# Fitting a minibinder to a MarR family regulator

The site on this MarR family transcriptional regulator from Actinomycetota posed a problem of mixed chemistry. Nonpolar side chains, including methionines, valines and a leucine, lay among charged and polar groups and beside a loop with accessible backbone. A binder had to cover the oily surface without burying polar atoms that lacked partners.

Target sequence: MDAEPTQGPMVLLTRLSRQVYRLTTEARLGMRMKHFVLLNHVRDHPVTQKALTDALCMDANNLVLLLNEVEGLGYVERRRDPADRRRHVVEITAAGRRALRRGERGMESVEDDVLGALDAEQRSELTLLLARALADDAA

Starting binder, 78 residues: GETLYNLVMRRIDELRKAFEEGATREEVLEIAKDIFYAYNEYAKKNPDKVSDLVYLMYSFEIDEATDEVLKKVDKRDS

Structure prediction before any mutation:
Amino acid sequence: MDAEPTQGPMVLLTRLSRQVYRLTTEARLGMRMKHFVLLNHVRDHPVTQKALTDALCMDANNLVLLLNEVEGLGYVERRRDPADRRRHVVEITAAGRRALRRGERGMESVEDDVLGALDAEQRSELTLLLARALADDAA
Amino acid sequence: GETLYNLVMRRIDELRKAFEEGATREEVLEIAKDIFYAYNEYAKKNPDKVSDLVYLMYSFEIDEATDEVLKKVDKRDS
């Protein structure tokens, strides 16, 4: 039944989590995680700065600082909203899309390093079990 | 109320100040654990505000700041 009688899922989850943090470096992702997450939010269409504050759980001043970083990297542009010229939208650039794809490949390579002993079906089942365990708090 | 960003960054600032005040490696790790606990409590109480990607972003923000401070501690102590 249990391969390691003194080790339960808490120890195993802790060890796996440490591997994820250790392996998901800026070098492997090609950017800071916060940059990667911002790019994901603007990948499919431009998003207003207001919507990004809500999505990223930060205030307007701090979002501006993050946008300055990402715009300075060449990954986004701030443009006036054609539907409401009082608003600005954040739009991903071609360079940003390329960087996002590289970051996605980096994330995939970390998953392969951490979960290399599991095939795709087993990883899918693990996801379902973990999601079920986390849903207990959603009430 | 306080945004998740301000909660996390304020506590990261406290972590950085602890280093400047001579915190040991062990003390830095304990402060980092407390930040994760506060963050997880926020996420538990606000599940519709904290998507999986946002959870990932702040978890890594805390980890990256902690690693930065630990490297400074190791350099100071070497």

The starting binder met the target through its third helix and its N-terminal segment. Every structure and change in binding described here came from computer prediction, and none was measured at the bench. Each design was built on the running best and compared with it.

## The middle of helix 3

The first design combined V54A, M57L and F60N. Binder V54 had rested on the target's L56, M57 on its K34, V37 and L56, and F60 on its Y21, T24 and M33. The combination was predicted to destabilize the complex. A54 only grazed the target's A55, L57 lost target L56, and N60 kept just M33. Reduced nonpolar coverage was a likely cause, though no single mutation could be blamed.

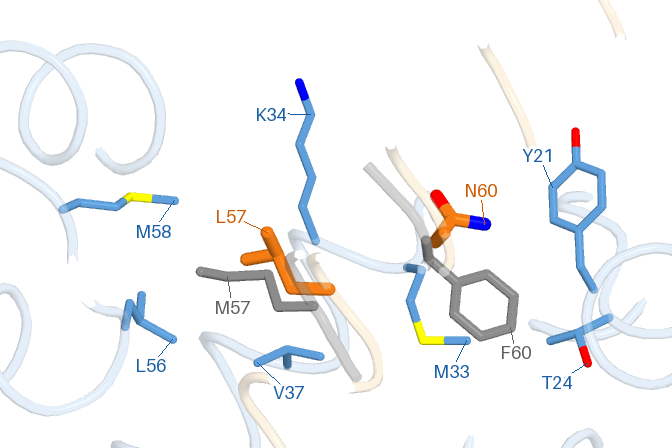
Binder mutations M57L and F60N near target Y21, T24, M33, K34, V37 and L56, with old side chains gray, new ones orange and target residues blue. Throughout, dashed lines are the polar contacts of just the one model drawn; the discussion ignores those that don't recur across predictions.

Next came T3S, S59D and F60S, at binder positions touching the target's M58, its Y21, and its Y21, T24 and M33, respectively. Destabilization was again predicted. S3 and D59 kept their partners, and binder M57 gained target M58, but S60 reached only M33. Losing the large nonpolar ring probably mattered, although the added charge could have contributed.

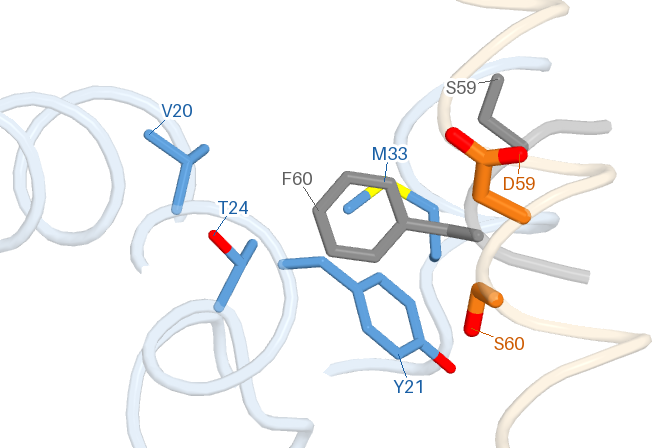
F60S and S59D beside target V20, Y21, T24 and M33.

P47K, M57W and D63F followed. Binder P47 had no consistent partner, M57 lay against the target's K34, V37 and L56, and D63 against its Y21. This design was predicted to stabilize the complex and became the running best. W57 spread across target M33, K34, V37 and M58, F63 stayed on Y21, and K47 brushed A138. Binder L53 gained target F36 and D67 hydrogen-bonded to Y21, while E64 lost its salt bridge to target R32. The broad indole plausibly covered the methionines well, but the three mutations shared the credit.

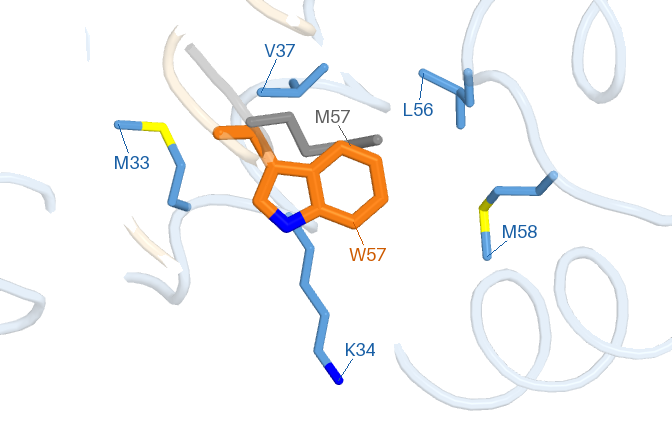
M57W among target M33, K34, V37, L56 and M58.

## Around the target's C57 loop

V54W, alone, replaced the binder valine that touched target L56. The prediction was a less stable complex. W54 lay against the target's C57 instead, and although binder W57 picked up target L56, the binder's own L56 lost M33. The large ring may have disturbed the seating of the helix.

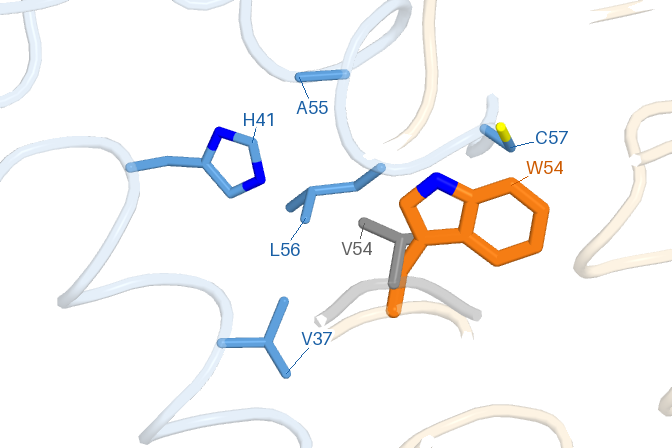
V54W near target V37, H41, A55, L56 and C57.

Another design brought together T3V, S51V and Y58M. Binder T3 had touched target M58 and D59, S51 had skimmed H41, and Y58 had hydrogen-bonded to the backbone of target L56. Predicted stability was about the same, and the mutations were not kept. V3 met target C57 and M58, V51 grazed A55, the methionine at binder position 58 found no lasting partner, and binder D67 lost its bond to Y21. The tyrosine's hydrogen bond seemed dispensable, unless the valines compensated.

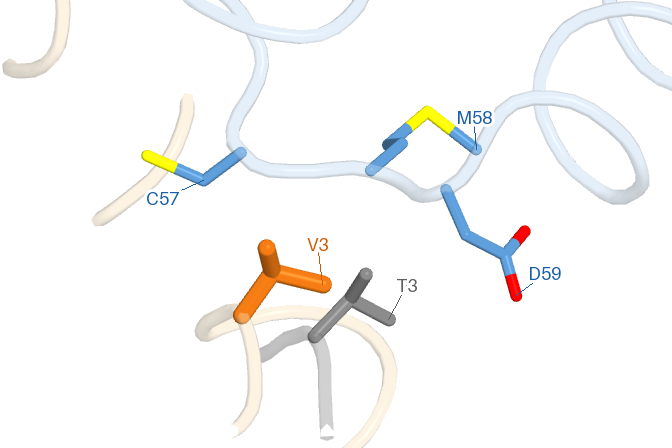
T3V beside target C57, M58 and D59.

## Helix 2

Y39F removed a hydroxyl from a binder residue with no regular target contact. It was predicted to stabilize the complex and joined the running best. F39 made no regular contact either, so the contacts did not explain the gain. An effect on the binder's own packing was one possibility.

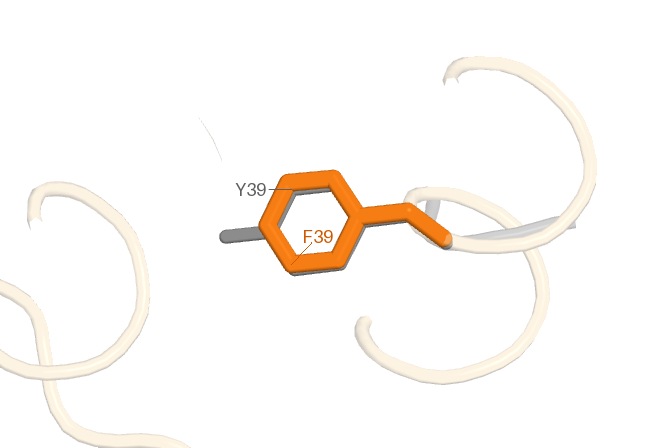
Y39F, with no target residue close enough to be drawn.

## Along helix 3 and at the N-terminus

F60I exchanged the binder ring that covered target V20, Y21, T24 and M33 for a branched aliphatic chain. With stability predicted to be essentially unchanged, F60 stayed. I60 retained T24 and M33, binder L56 and S59 took up contact with Y21, and K47 formed a salt bridge with target D136. Nonpolar character apparently mattered more here than aromaticity.

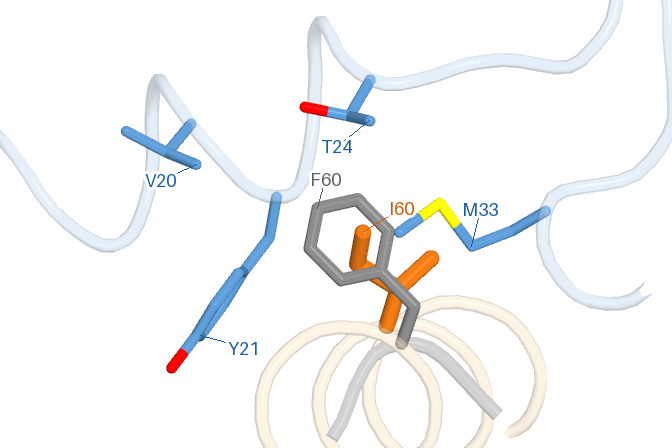
F60I with target V20, Y21, T24 and M33.

V54T, L56S and W57I were then made together. Binder V54 had touched target L56, binder L56 had touched M33, and W57 had spanned the target's M33, K34, V37, L56 and M58. The model predicted a large destabilization. T54 contacted target L56 and C57 and hydrogen-bonded to the A55 backbone, but S56 had no steady partner and I57 kept only K34 and V37. Binder L53 also lost target V37 and N40, and Y58 its bond to the C57 backbone. A new salt bridge from binder E61 to R32 evidently could not offset the thinner packing, for which W57I was the leading suspect.

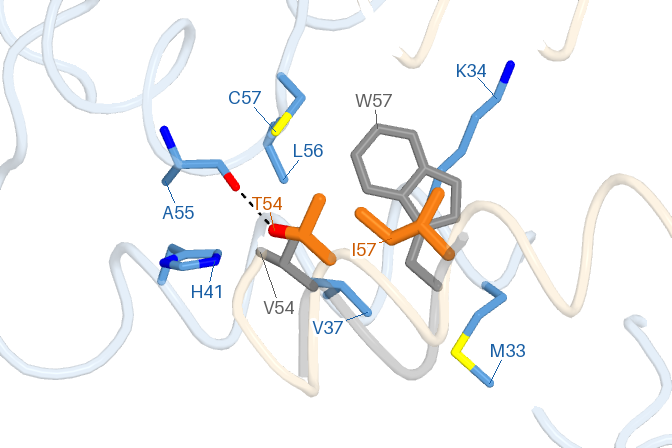
W57I and V54T near target M33, K34, V37, A55, L56 and C57.

Y5Q, N6H and L53I involved both binder segments. Y5 had made a backbone-to-backbone hydrogen bond with target C57 and touched M58 and N62; N6 had hydrogen-bonded to N62; L53 had rested on F36, V37 and N40. Together they were predicted to destabilize the complex. Q5 preserved the tyrosine's contacts and added a bond to N62, whereas H6 disengaged and I53 traded N40 for M33. Binder T3 lost target D59, and Y58 its bond to C57. Either the missing asparagine or the reshaped position 53 might have been responsible.

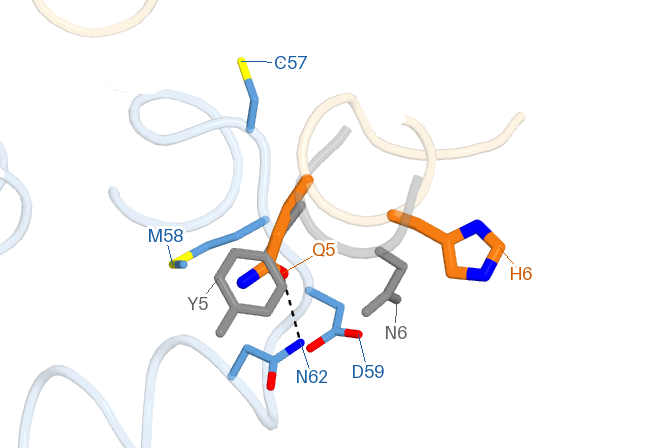
Y5Q and N6H beside target C57, M58, D59 and N62.

L56Q put an amide in place of the binder leucine that leaned on target M33. It was predicted to leave stability much as it was, and was set aside. Q56 merely brushed target M107, suggesting that the leucine's contact contributed little.

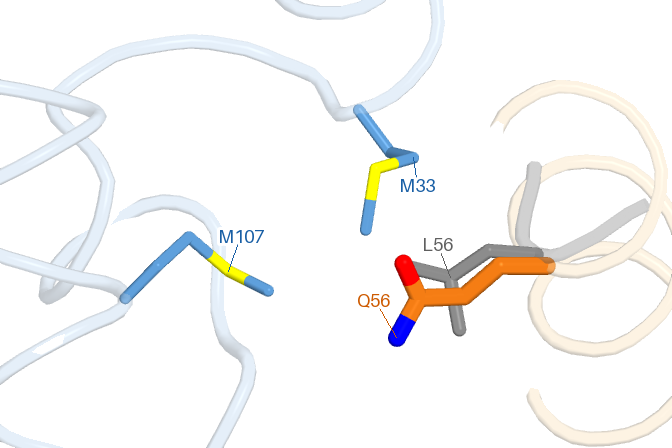
Binder L56Q near target M33 and M107.

The design with N6A, L53R and V54I altered the binder residues that met the target's N62, its F36, V37 and N40, and its L56, respectively. A less stable complex was predicted. A6 could not make the side-chain hydrogen bond, R53 kept V37 and N40 but lost F36, and I54 touched target A55 and L56. Placing a charge against a largely nonpolar patch may have hurt, but positions 6 and 53 had again changed together, so their effects could not be separated.

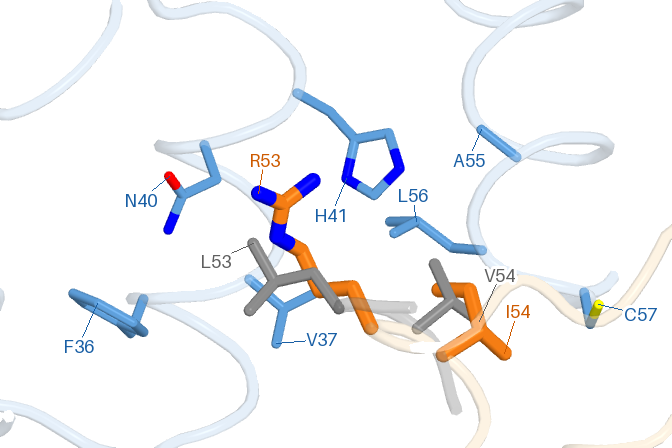
V54I and L53R near target F36, V37, N40, A55 and L56.

F63M replaced the binder ring lying on target Y21. The predicted effect was negligible, and F63 remained. M63 touched the same tyrosine, so contact between two rings seemed unnecessary.

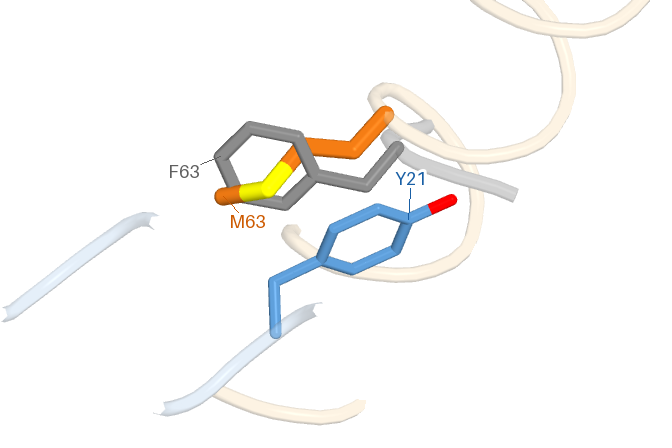
F63M beside target Y21.

Y37W, V54T and F63Q came next. Binder Y37 had no persistent target partner, V54 touched target L56, and F63 touched Y21. Predicted stability hardly moved, and the running best stood. W37 remained unengaged, Q63 stayed on Y21, and T54 kept target L56 while bonding to the A55 backbone. Binder L4 gained a backbone bond to C57, and W57 lost V37. Threonine, close to valine in shape, appeared acceptable at position 54, making it an unlikely main cause of the earlier large loss.

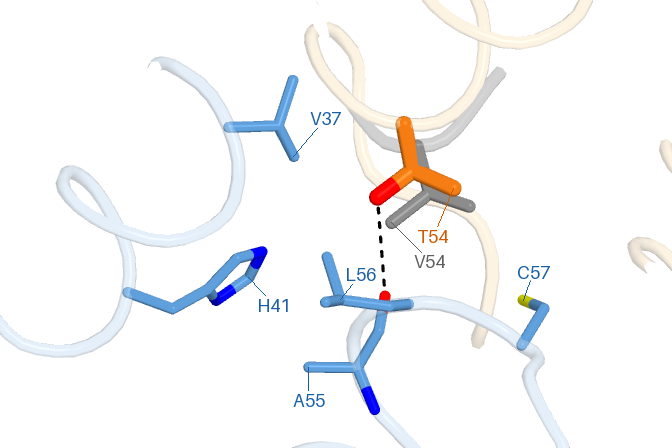
V54T near target V37, H41, A55, L56 and C57.

W57Y changed only the binder indole that spanned target M33, K34, V37, L56 and M58. This mutation was predicted to destabilize the complex. Y57 kept the other partners but lost target L56, and binder L56 slipped off M33. Aromaticity alone seemed insufficient; tryptophan's greater breadth probably filled this surface better.

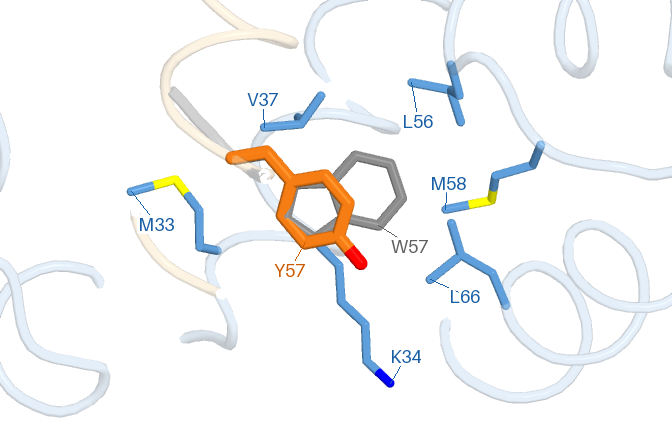
W57Y among target M33, K34, V37, L56 and M58.

## The two ends of helix 3

S51T, D52N and K71E changed a binder residue that skimmed target H41 and two with no regular contact. No appreciable change in stability was predicted, and none was retained. T51 still skimmed H41, N52 and E71 stayed unengaged, and binder L4 gained a backbone bond to target C57. These charges probably lay too far from the interface to matter.

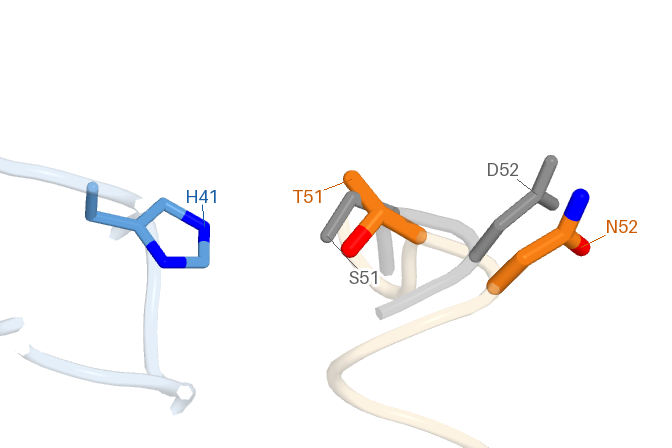
S51T and D52N with target H41.

In the running best, binder E64 formed a salt bridge with target R32 and a backbone hydrogen bond to Y21. E64W was predicted to be roughly neutral for stability and was not adopted. W64 bonded to the target's T24 backbone and lay against T24, T25 and M33. Binder S59 gained Y21, but binder L56 lost M33 and Y58 its bond to C57, so gains and losses may have cancelled.

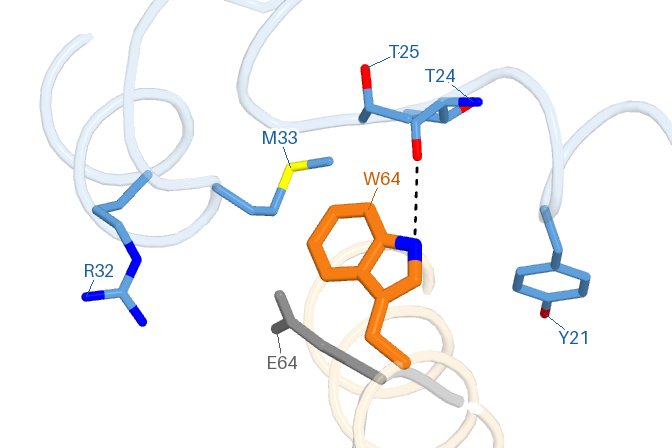
E64W near target Y21, T24, T25, R32 and M33.

E64A cut back the same glutamate, the partner of target R32 and Y21. The complex was predicted to be about as stable as before, so E64 stayed. A64 only grazed Y21. The salt bridge apparently added little, as is common when water competes for both charges.

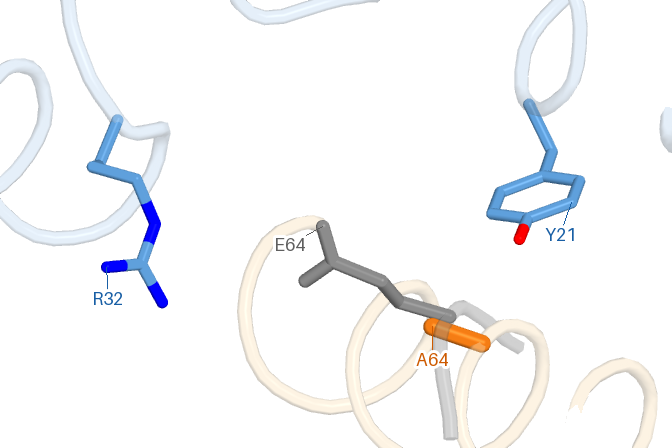
E64A beside target Y21 and R32.

## The faces toward M33 and L56 of the target

L56N, F60H and D67F were combined. Binder L56 had touched target M33, F60 had covered V20, Y21, T24 and M33, and D67 had brushed Y21. These were predicted to destabilize the complex severely. N56 and F67 had no steady partners, while H60 hydrogen-bonded to target E26 and kept only M33 of the old patch. Since glutamine had been tolerated at position 56, the polar residue at 60 was the likelier cause, though it was not tested alone.

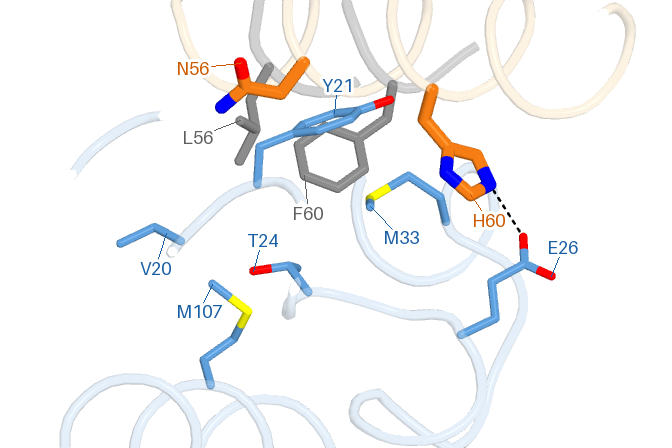
F60H and L56N near target V20, Y21, T24, E26, M33 and M107.

V54F placed a phenyl ring where the binder's valine met target L56. The predicted result was destabilization. F54 reached target V37, L56 and C57, but binder L4 lost C57, W57 lost M58, and Y58 lost its bond to the target's L56 backbone. Like tryptophan, the ring seemed to make its contacts at its neighbours' expense.

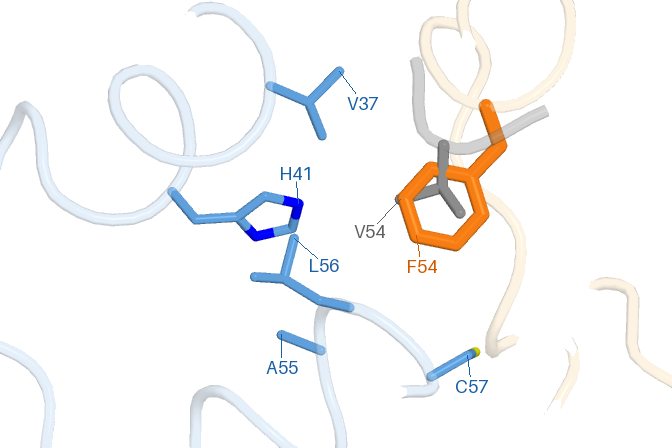
V54F near target V37, H41, A55, L56 and C57.

## What this target wants from a binder

The overall best design carried Y39F, P47K, M57W and D63F. It was predicted to form a far more stable complex than the starting binder, with a confidently modelled interface.

Final sequence: GETLYNLVMRRIDELRKAFEEGATREEVLEIAKDIFYAFNEYAKKNKDKVSDLVYLWYSFEIFEATDEVLKKVDKRDS

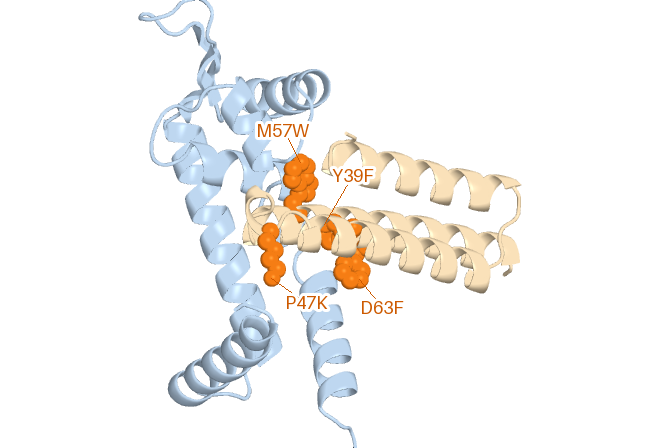
The final complex, with the target pale blue, the binder pale orange and side chains that differ from the start as orange spheres.

The predictions favored a nonpolar core on binder helix 3: tryptophan at 57 across the target's M33, K34, V37, L56 and M58, a compact valine or threonine at 54, and phenylalanine or isoleucine at 60 against T24 and M33. They also supported keeping binder L53 on target F36, V37 and N40 and binder N6 bonded to N62, although these were only changed together. Binder position 5 paired its backbone with target C57, and phenylalanine was preferred to tyrosine at 39, away from the interface.

Binder positions 56, 63 and 64 tolerated quite different side chains. The predictions argued against large rings at 54, smaller replacements for W57 and, on the evidence of combined mutations, polar residues at 60.